Engineer: The target is a WXG100 family type VII secretion target from Propioniciclava.

Target sequence: RKGPPGIINEQAKEHPLMSGMVGMDIAGVRQLSKLMLTKADEIDNAAKQITKQLNSVKWVGNDAQRFRNDWNGRHAAALRNVCDELRTAGKQAAKDADEQEKASA

Starting binder: VKKRRSKAEREAIAAALEELIEEASESTGQDLESDFVKEGDDLTITPRDPDNGVAQYLARQLEAVYRRAMEAQ

Predicted complex (target, then binder):
């Protein structure tokens, strides 16, 4: 019976998330991160404004109900999902850039 | 009781991603323009400059955003 060699630091996988990407611009990726987060806020604010206007306008009847249901149930939900995923992507981009900068410094 | 994204919802999501790419091109000063191809429920984003690393990174991220947004409840 033989013990393991005790060399553990040769983990094959250098940061698999990082950057093996030749030519990645750390500053460019940071700009993408900021833009994705900003865009998510813009979409979120636009959806809130539309919802607020729909709820504030005195509009009744079957057509009003149907349009309100479509907006609140389908379009707002789709935009919210996009916002959530953009925030996730923006956070990942910031993390990737930070880790690349550390490896380069 | 099926939750299917309508064509209008798919177009709205794709249009938002196209706008983001345009803003990213202006902000970075790089040409990040890409071709959008919809195949069923998938979106493929192909940068016009396949050697631009920022464009490739953005395209892969936005493809994942679209797919997850289409699959979310």
């Amino acid at each position: 019976r033989k013990g393991p060699p005790g060399i553990i630091n040769e983990q094959a996988k250098e940061h698999p998330l990082m950057s093996g990407m030749v030519g990645m611009d750390i500053a460019g990726v940071r700009q993408l991160s900021k833009l994705m987060l900003t865009k998510a806020d813009e979409i979120d604010n636009a959806a809130k404004q539309i919802t607020k206007q729909l709820n504030s306008v005195k509009w009744v009847g079957n057509d009003a109900q149907r349009f309100r249901n479509d907006w609140n149930g389908r379009h707002a939900a789709a935009l919210r999902n996009v916002c959530d995923e953009l925030r996730t992507a923006g956070k990942q981009a910031a993390k990737d850039a930070d880790e690349q900068e550390k490896a380069s410094a | 009781v099926k939750k299917r994204r309508s064509k209008a919802e798919r177009e709205a999501i794709a249009a938002a991603l196209e706008e983001l790419i345009e803003e990213a091109s202006e902000s970075t000063g790089q040409d990040l323009e890409s071709d959008f191809v919809k195949e069923g429920d998938d979106l493929t984003i192909t940068p016009r400059d396949p050697d631009n690393g920022v464009a490739q990174y953005l395209a892969r991220q936005l493809e994942a955003v679209y797919r997850r947004a289409m699959e979310a409840q």

Analyst: Every structure and binding outcome here is predicted, and nothing is measured.

Engineer: With the starting binder as the reference, what does Y57T do?

Analyst: Y57, on the binder's second helix, rests against target V29 and A93 and hydrogen-bonds to D96. The design ranks worse and has no reliable placement. Threonine is probably too short to replace the ring and its distant hydroxyl.

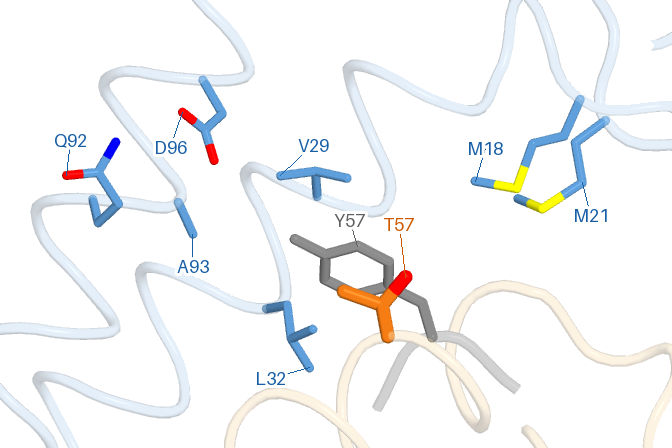
Y57T near target V29, A93 and D96, with the old side chain gray, the new one orange and target residues blue. The close-ups each come from a single predicted structure, whose polar contacts are dashed; the description keeps to bonds found in a majority of the models.

Engineer: And Q30H+Y57N?

Analyst: Binder loop residue Q30 only grazes target D25, while Y57 has the contacts just described. Predicted binding is weaker, with an uncertain pose. Losing the ring is again a plausible cause, though Q30H may contribute.

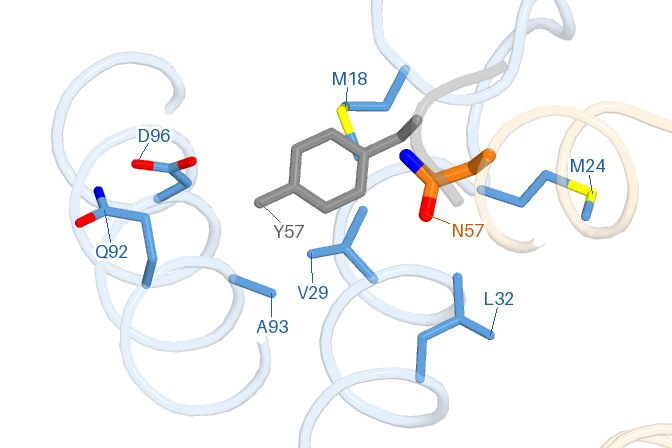
Y57N beside target V29, A93 and D96.

Engineer: What about R68N?

Analyst: R68, on the second helix, lies against target E85 and forms a salt bridge with it. The swap is predicted to weaken binding. No clear pose emerges, but short, neutral asparagine presumably loses both reach and charge attraction.

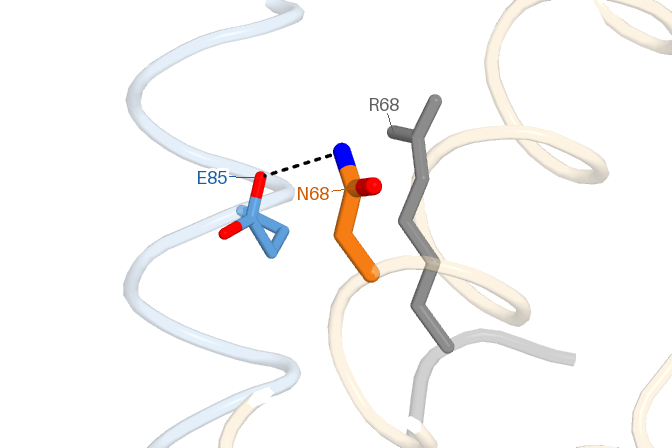
R68N next to target E85.

Engineer: How does E23R+V65A fare?

Analyst: E23, on the first helix, pairs with target K39 close to the like-charged E42, and second-helix V65 touches target E85 and L86. This design ranks worse, its placement unresolved. Arginine may repel K39, or alanine may leave a gap.

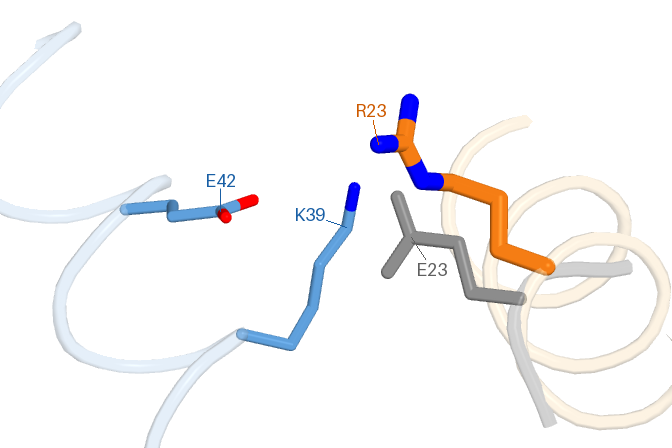
E23R overlaid on the reference pose, with target K39 and E42.

Engineer: And S6Q+V54W?

Analyst: Binder loop residue S6 brushes target R74, and second-helix V54 meets target D25 and L32. By the model, this design is less likely to bind, and its contacts are uncertain. Tryptophan may be too bulky here, though neither swap is isolated.

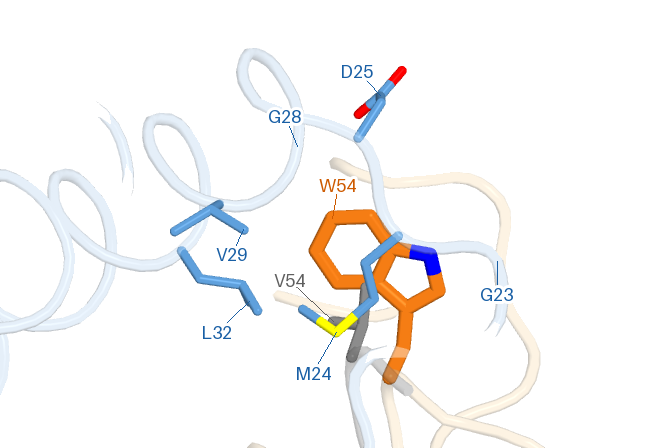
V54W among target D25, G28, V29 and L32.

Engineer: What happens with R5Y+G53P?

Analyst: R5, in the binder's opening loop, touches target A78, while second-helix G53 has no consistent contact. The design ranks better and becomes the reference. Y5 keeps A78 and hydrogen-bonds to target N81, and P53 skims target D25. Binder Q61 gains target M36, while binder E19 and A69 stop resting on K39 and V82, respectively. The hydrogen bond may help, as may proline stiffening the start of the helix, but their effects cannot be separated.

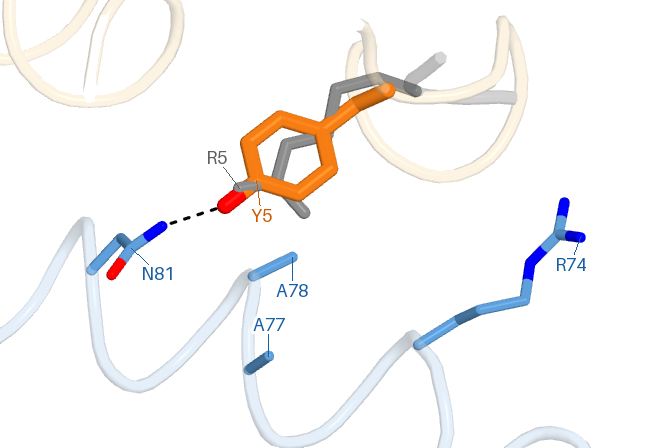
R5Y with target R74, A78 and N81.

Engineer: What about T28N+L32I?

Analyst: First-helix T28 leans on target Q31, and the binder's loop residue L32 lightly touches the target's own L32. Predicted binding is far weaker, with no dependable pose. These modest contacts do not explain so large a drop.

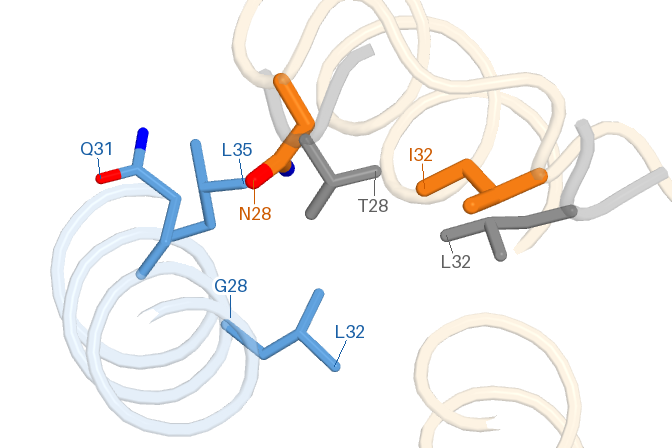
Binder swaps T28N+L32I near target Q31, L32 and L35.

Engineer: And E9D+I13H+L20K+A72H?

Analyst: On the binder's first helix, E9 forms a salt bridge with target R74, I13 touches V82, and L20 nestles against M36, K39 and L86. Second-helix A72 grazes target N81. The design ranks far worse and cannot be placed reliably. Lysine in a largely nonpolar site beside positive K39 is one suspect among several.

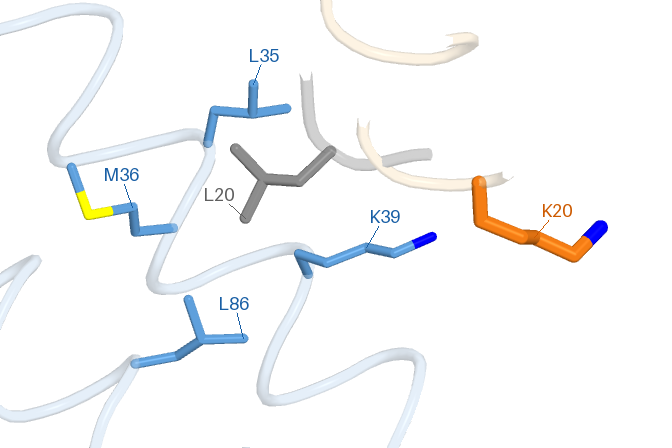
L20K overlaid on the reference pose, with target M36, K39 and L86.

Engineer: How about I13L+A16V+V65F+R68N?

Analyst: Binder I13, V65 and R68 together cover target V82, E85 and L86, and first-helix A16 just reaches target K39 and I43. The model makes this design far less likely to bind and leaves its pose unsettled. R68N already hurts alone, and phenylalanine may add crowding.

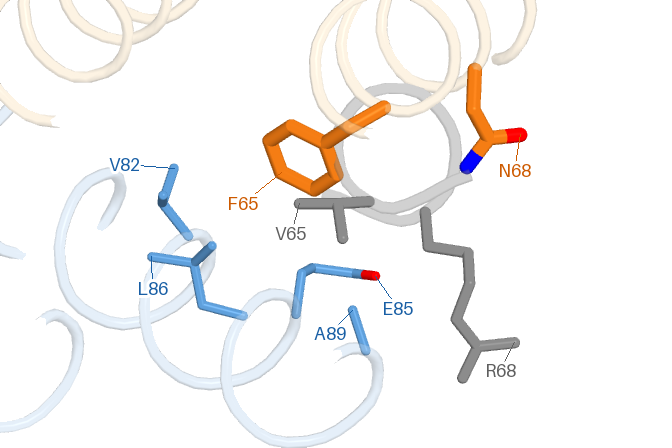
V65F+R68N facing target V82, E85 and L86.

Engineer: What does V1E do?

Analyst: V1, at the binder's tip, has no lasting target contact. The ranking is essentially unchanged, so the swap is not kept. Binder A69 regains target V82, but E1 also stays off the interface, which probably explains the indifference.

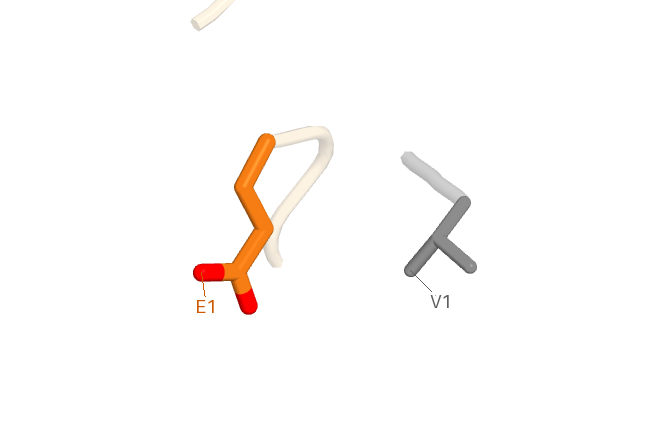
V1E with the old binder overlaid on the new pose and no target residue near enough to draw.

Engineer: And E9W+L20W+Y57L+R68N?

Analyst: Binder E9 pairs with target R74, L20 sits by M36 and L86, Y57 bonds to D96, and R68 touches E85. Together the swaps are predicted to weaken binding greatly. Without a trustworthy pose, lost polar partners and added bulk are both plausible causes.

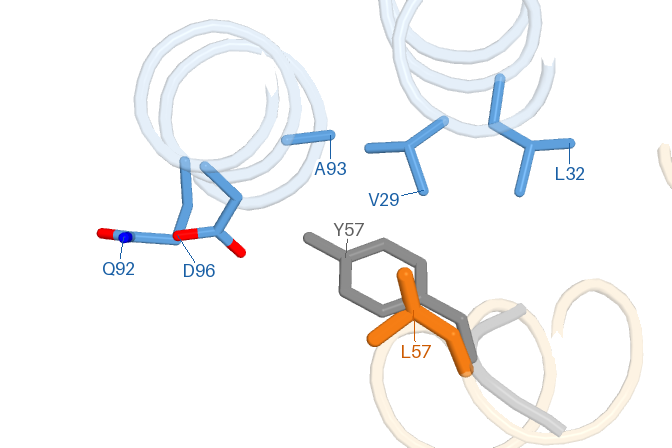
Y57L overlaid on the reference pose, near target V29, A93 and D96.

Engineer: What about R68L+A69R?

Analyst: These second-helix neighbours touch target E85 and N81, respectively. The design ranks far worse, and its geometry is uncertain. An arginine moved one position points in a different direction, so it may lose E85 and crowd the space alanine occupies.

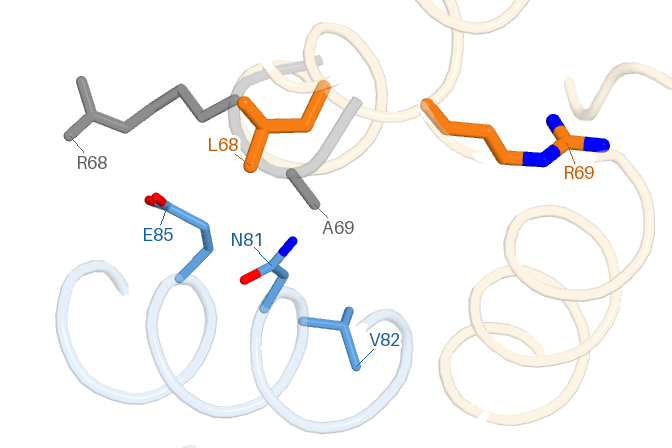
R68L+A69R overlaid on the reference pose, with target N81, V82 and E85.

Engineer: How does Y5K+E9Q+E23K+A24L fare?

Analyst: Binder Y5 bonds to target N81, E9 and E23 pair with R74 and K39, and first-helix A24 skims target L32 and L35. Predicted binding is much weaker, with no settled arrangement. Removing acids and adding lysines near positive target residues probably hurts, though no single swap can be blamed.

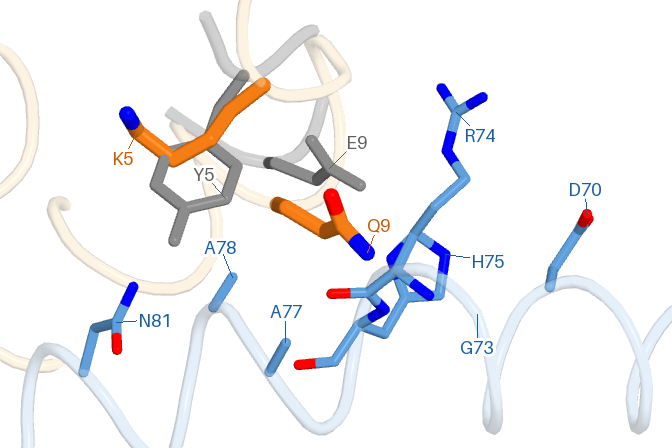
Y5K+E9Q overlaid on the reference pose, near target R74, H75, A78 and N81.

Engineer: And V54L?

Analyst: In the reference, binder V54 rests on target L32. This design ranks far better and becomes the reference. L54 keeps that contact and reaches target G28 and V29, while binder A69 regains V82. Leucine likely fills the space left by G28's lack of a side chain, where valine falls short and rigid tryptophan may not fit.

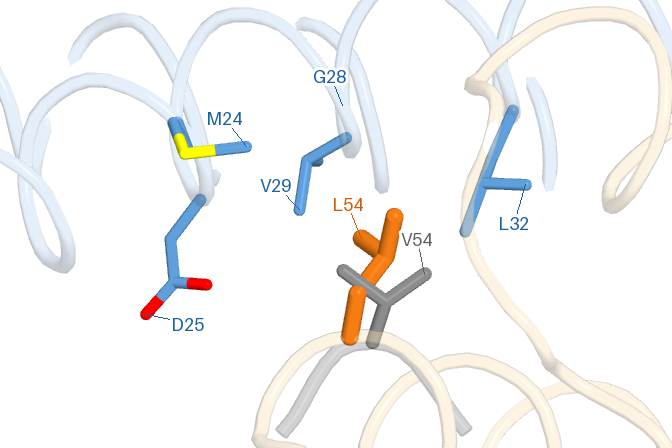
V54L among target D25, G28, V29 and L32.

Engineer: What happens with L58R+Q61I?

Analyst: On the second helix, L58 contacts target L32 and Q61 contacts target M36. By the model, binding is far less likely, and no pose is convincing. Burying arginine's charge against leucine could be costly, although Q61I may share the blame.

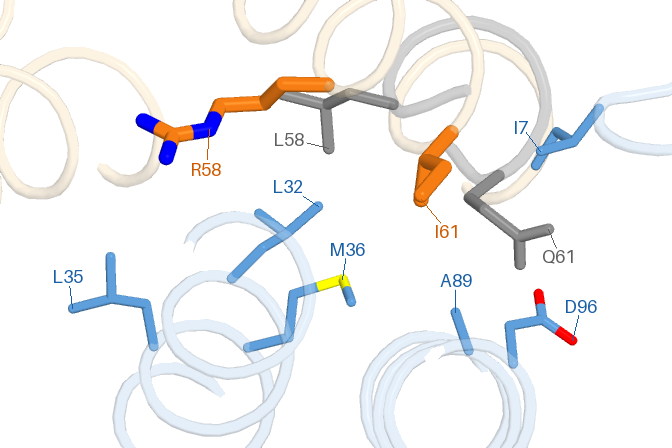
L58R+Q61I near target L32, L35 and M36.

Engineer: And A16I+S27I+Q56R+A69V?

Analyst: On the first helix, A16 brushes target K39 and I43, and S27 makes a backbone hydrogen bond to target Q31. On the second, Q56 has no regular partner and A69 touches target N81 and V82. Predicted binding is stronger, so this becomes the reference. I16 settles against target I43, I27 keeps the backbone bond and lies along Q31 and L35, R56 grazes V22, and V69 adds E85. Binder E9 also recovers its salt bridge to R74. Fuller nonpolar contact probably helps, but the credit belongs to the set.

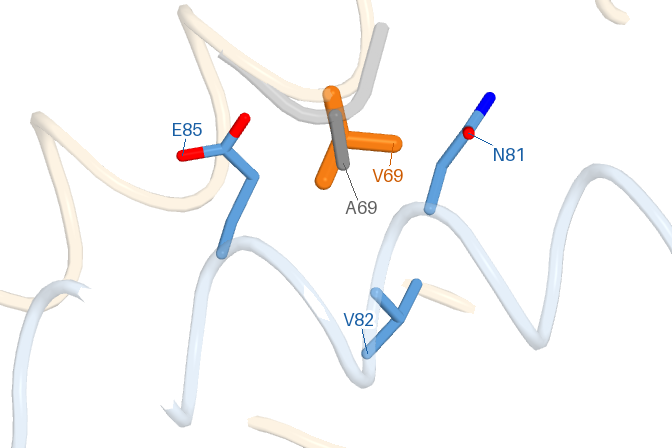
A69V beside target N81, V82 and E85.

Engineer: Which design is best overall?

Analyst: The one carrying R5Y+A16I+S27I+G53P+V54L+Q56R+A69V, which ranks far better than the start and has a confidently predicted interface.

Its sequence: VKKRYSKAEREAIAAILEELIEEASEITGQDLESDFVKEGDDLTITPRDPDNPLARYLARQLEAVYRRVMEAQ

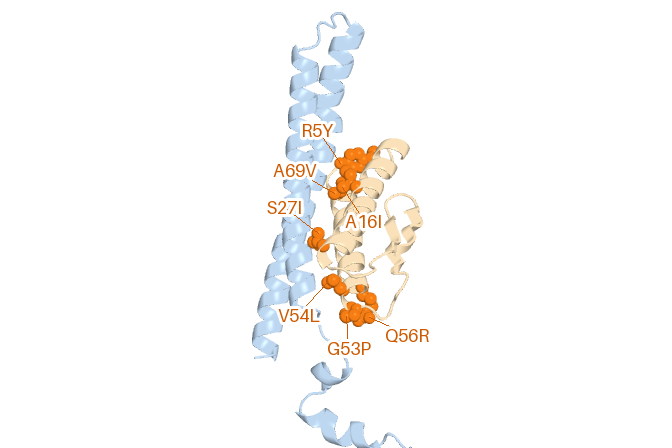
The final complex, with the target pale blue, the binder pale orange and side chains that differ from the start as orange spheres.

Engineer: What does this target want from a binder?

Analyst: The predictions favor two helices presenting well-fitted nonpolar side chains. The clearest evidence, from single swaps, supports leucine at binder position 54 against target G28, V29 and L32, tyrosine at 57 reaching V29, A93 and D96, and arginine at 68 beside E85.

Combined swaps suggest, less firmly, keeping binder I13, L20, L58 and V65 over target L32, M36, V82 and L86, and acids at 9 and 23 facing target R74 and K39. They also favor tyrosine at 5 near target N81, introduced with proline at 53, and branched nonpolar residues at 16, 27 and 69.

The predictions disfavor shortening binder residues 57 or 68 and, more tentatively, positive charge at 20, 23, 58 or 69 and large rings at 20, 54 or 65. They favor modest enlargement where there is room, with the existing polar partners preserved.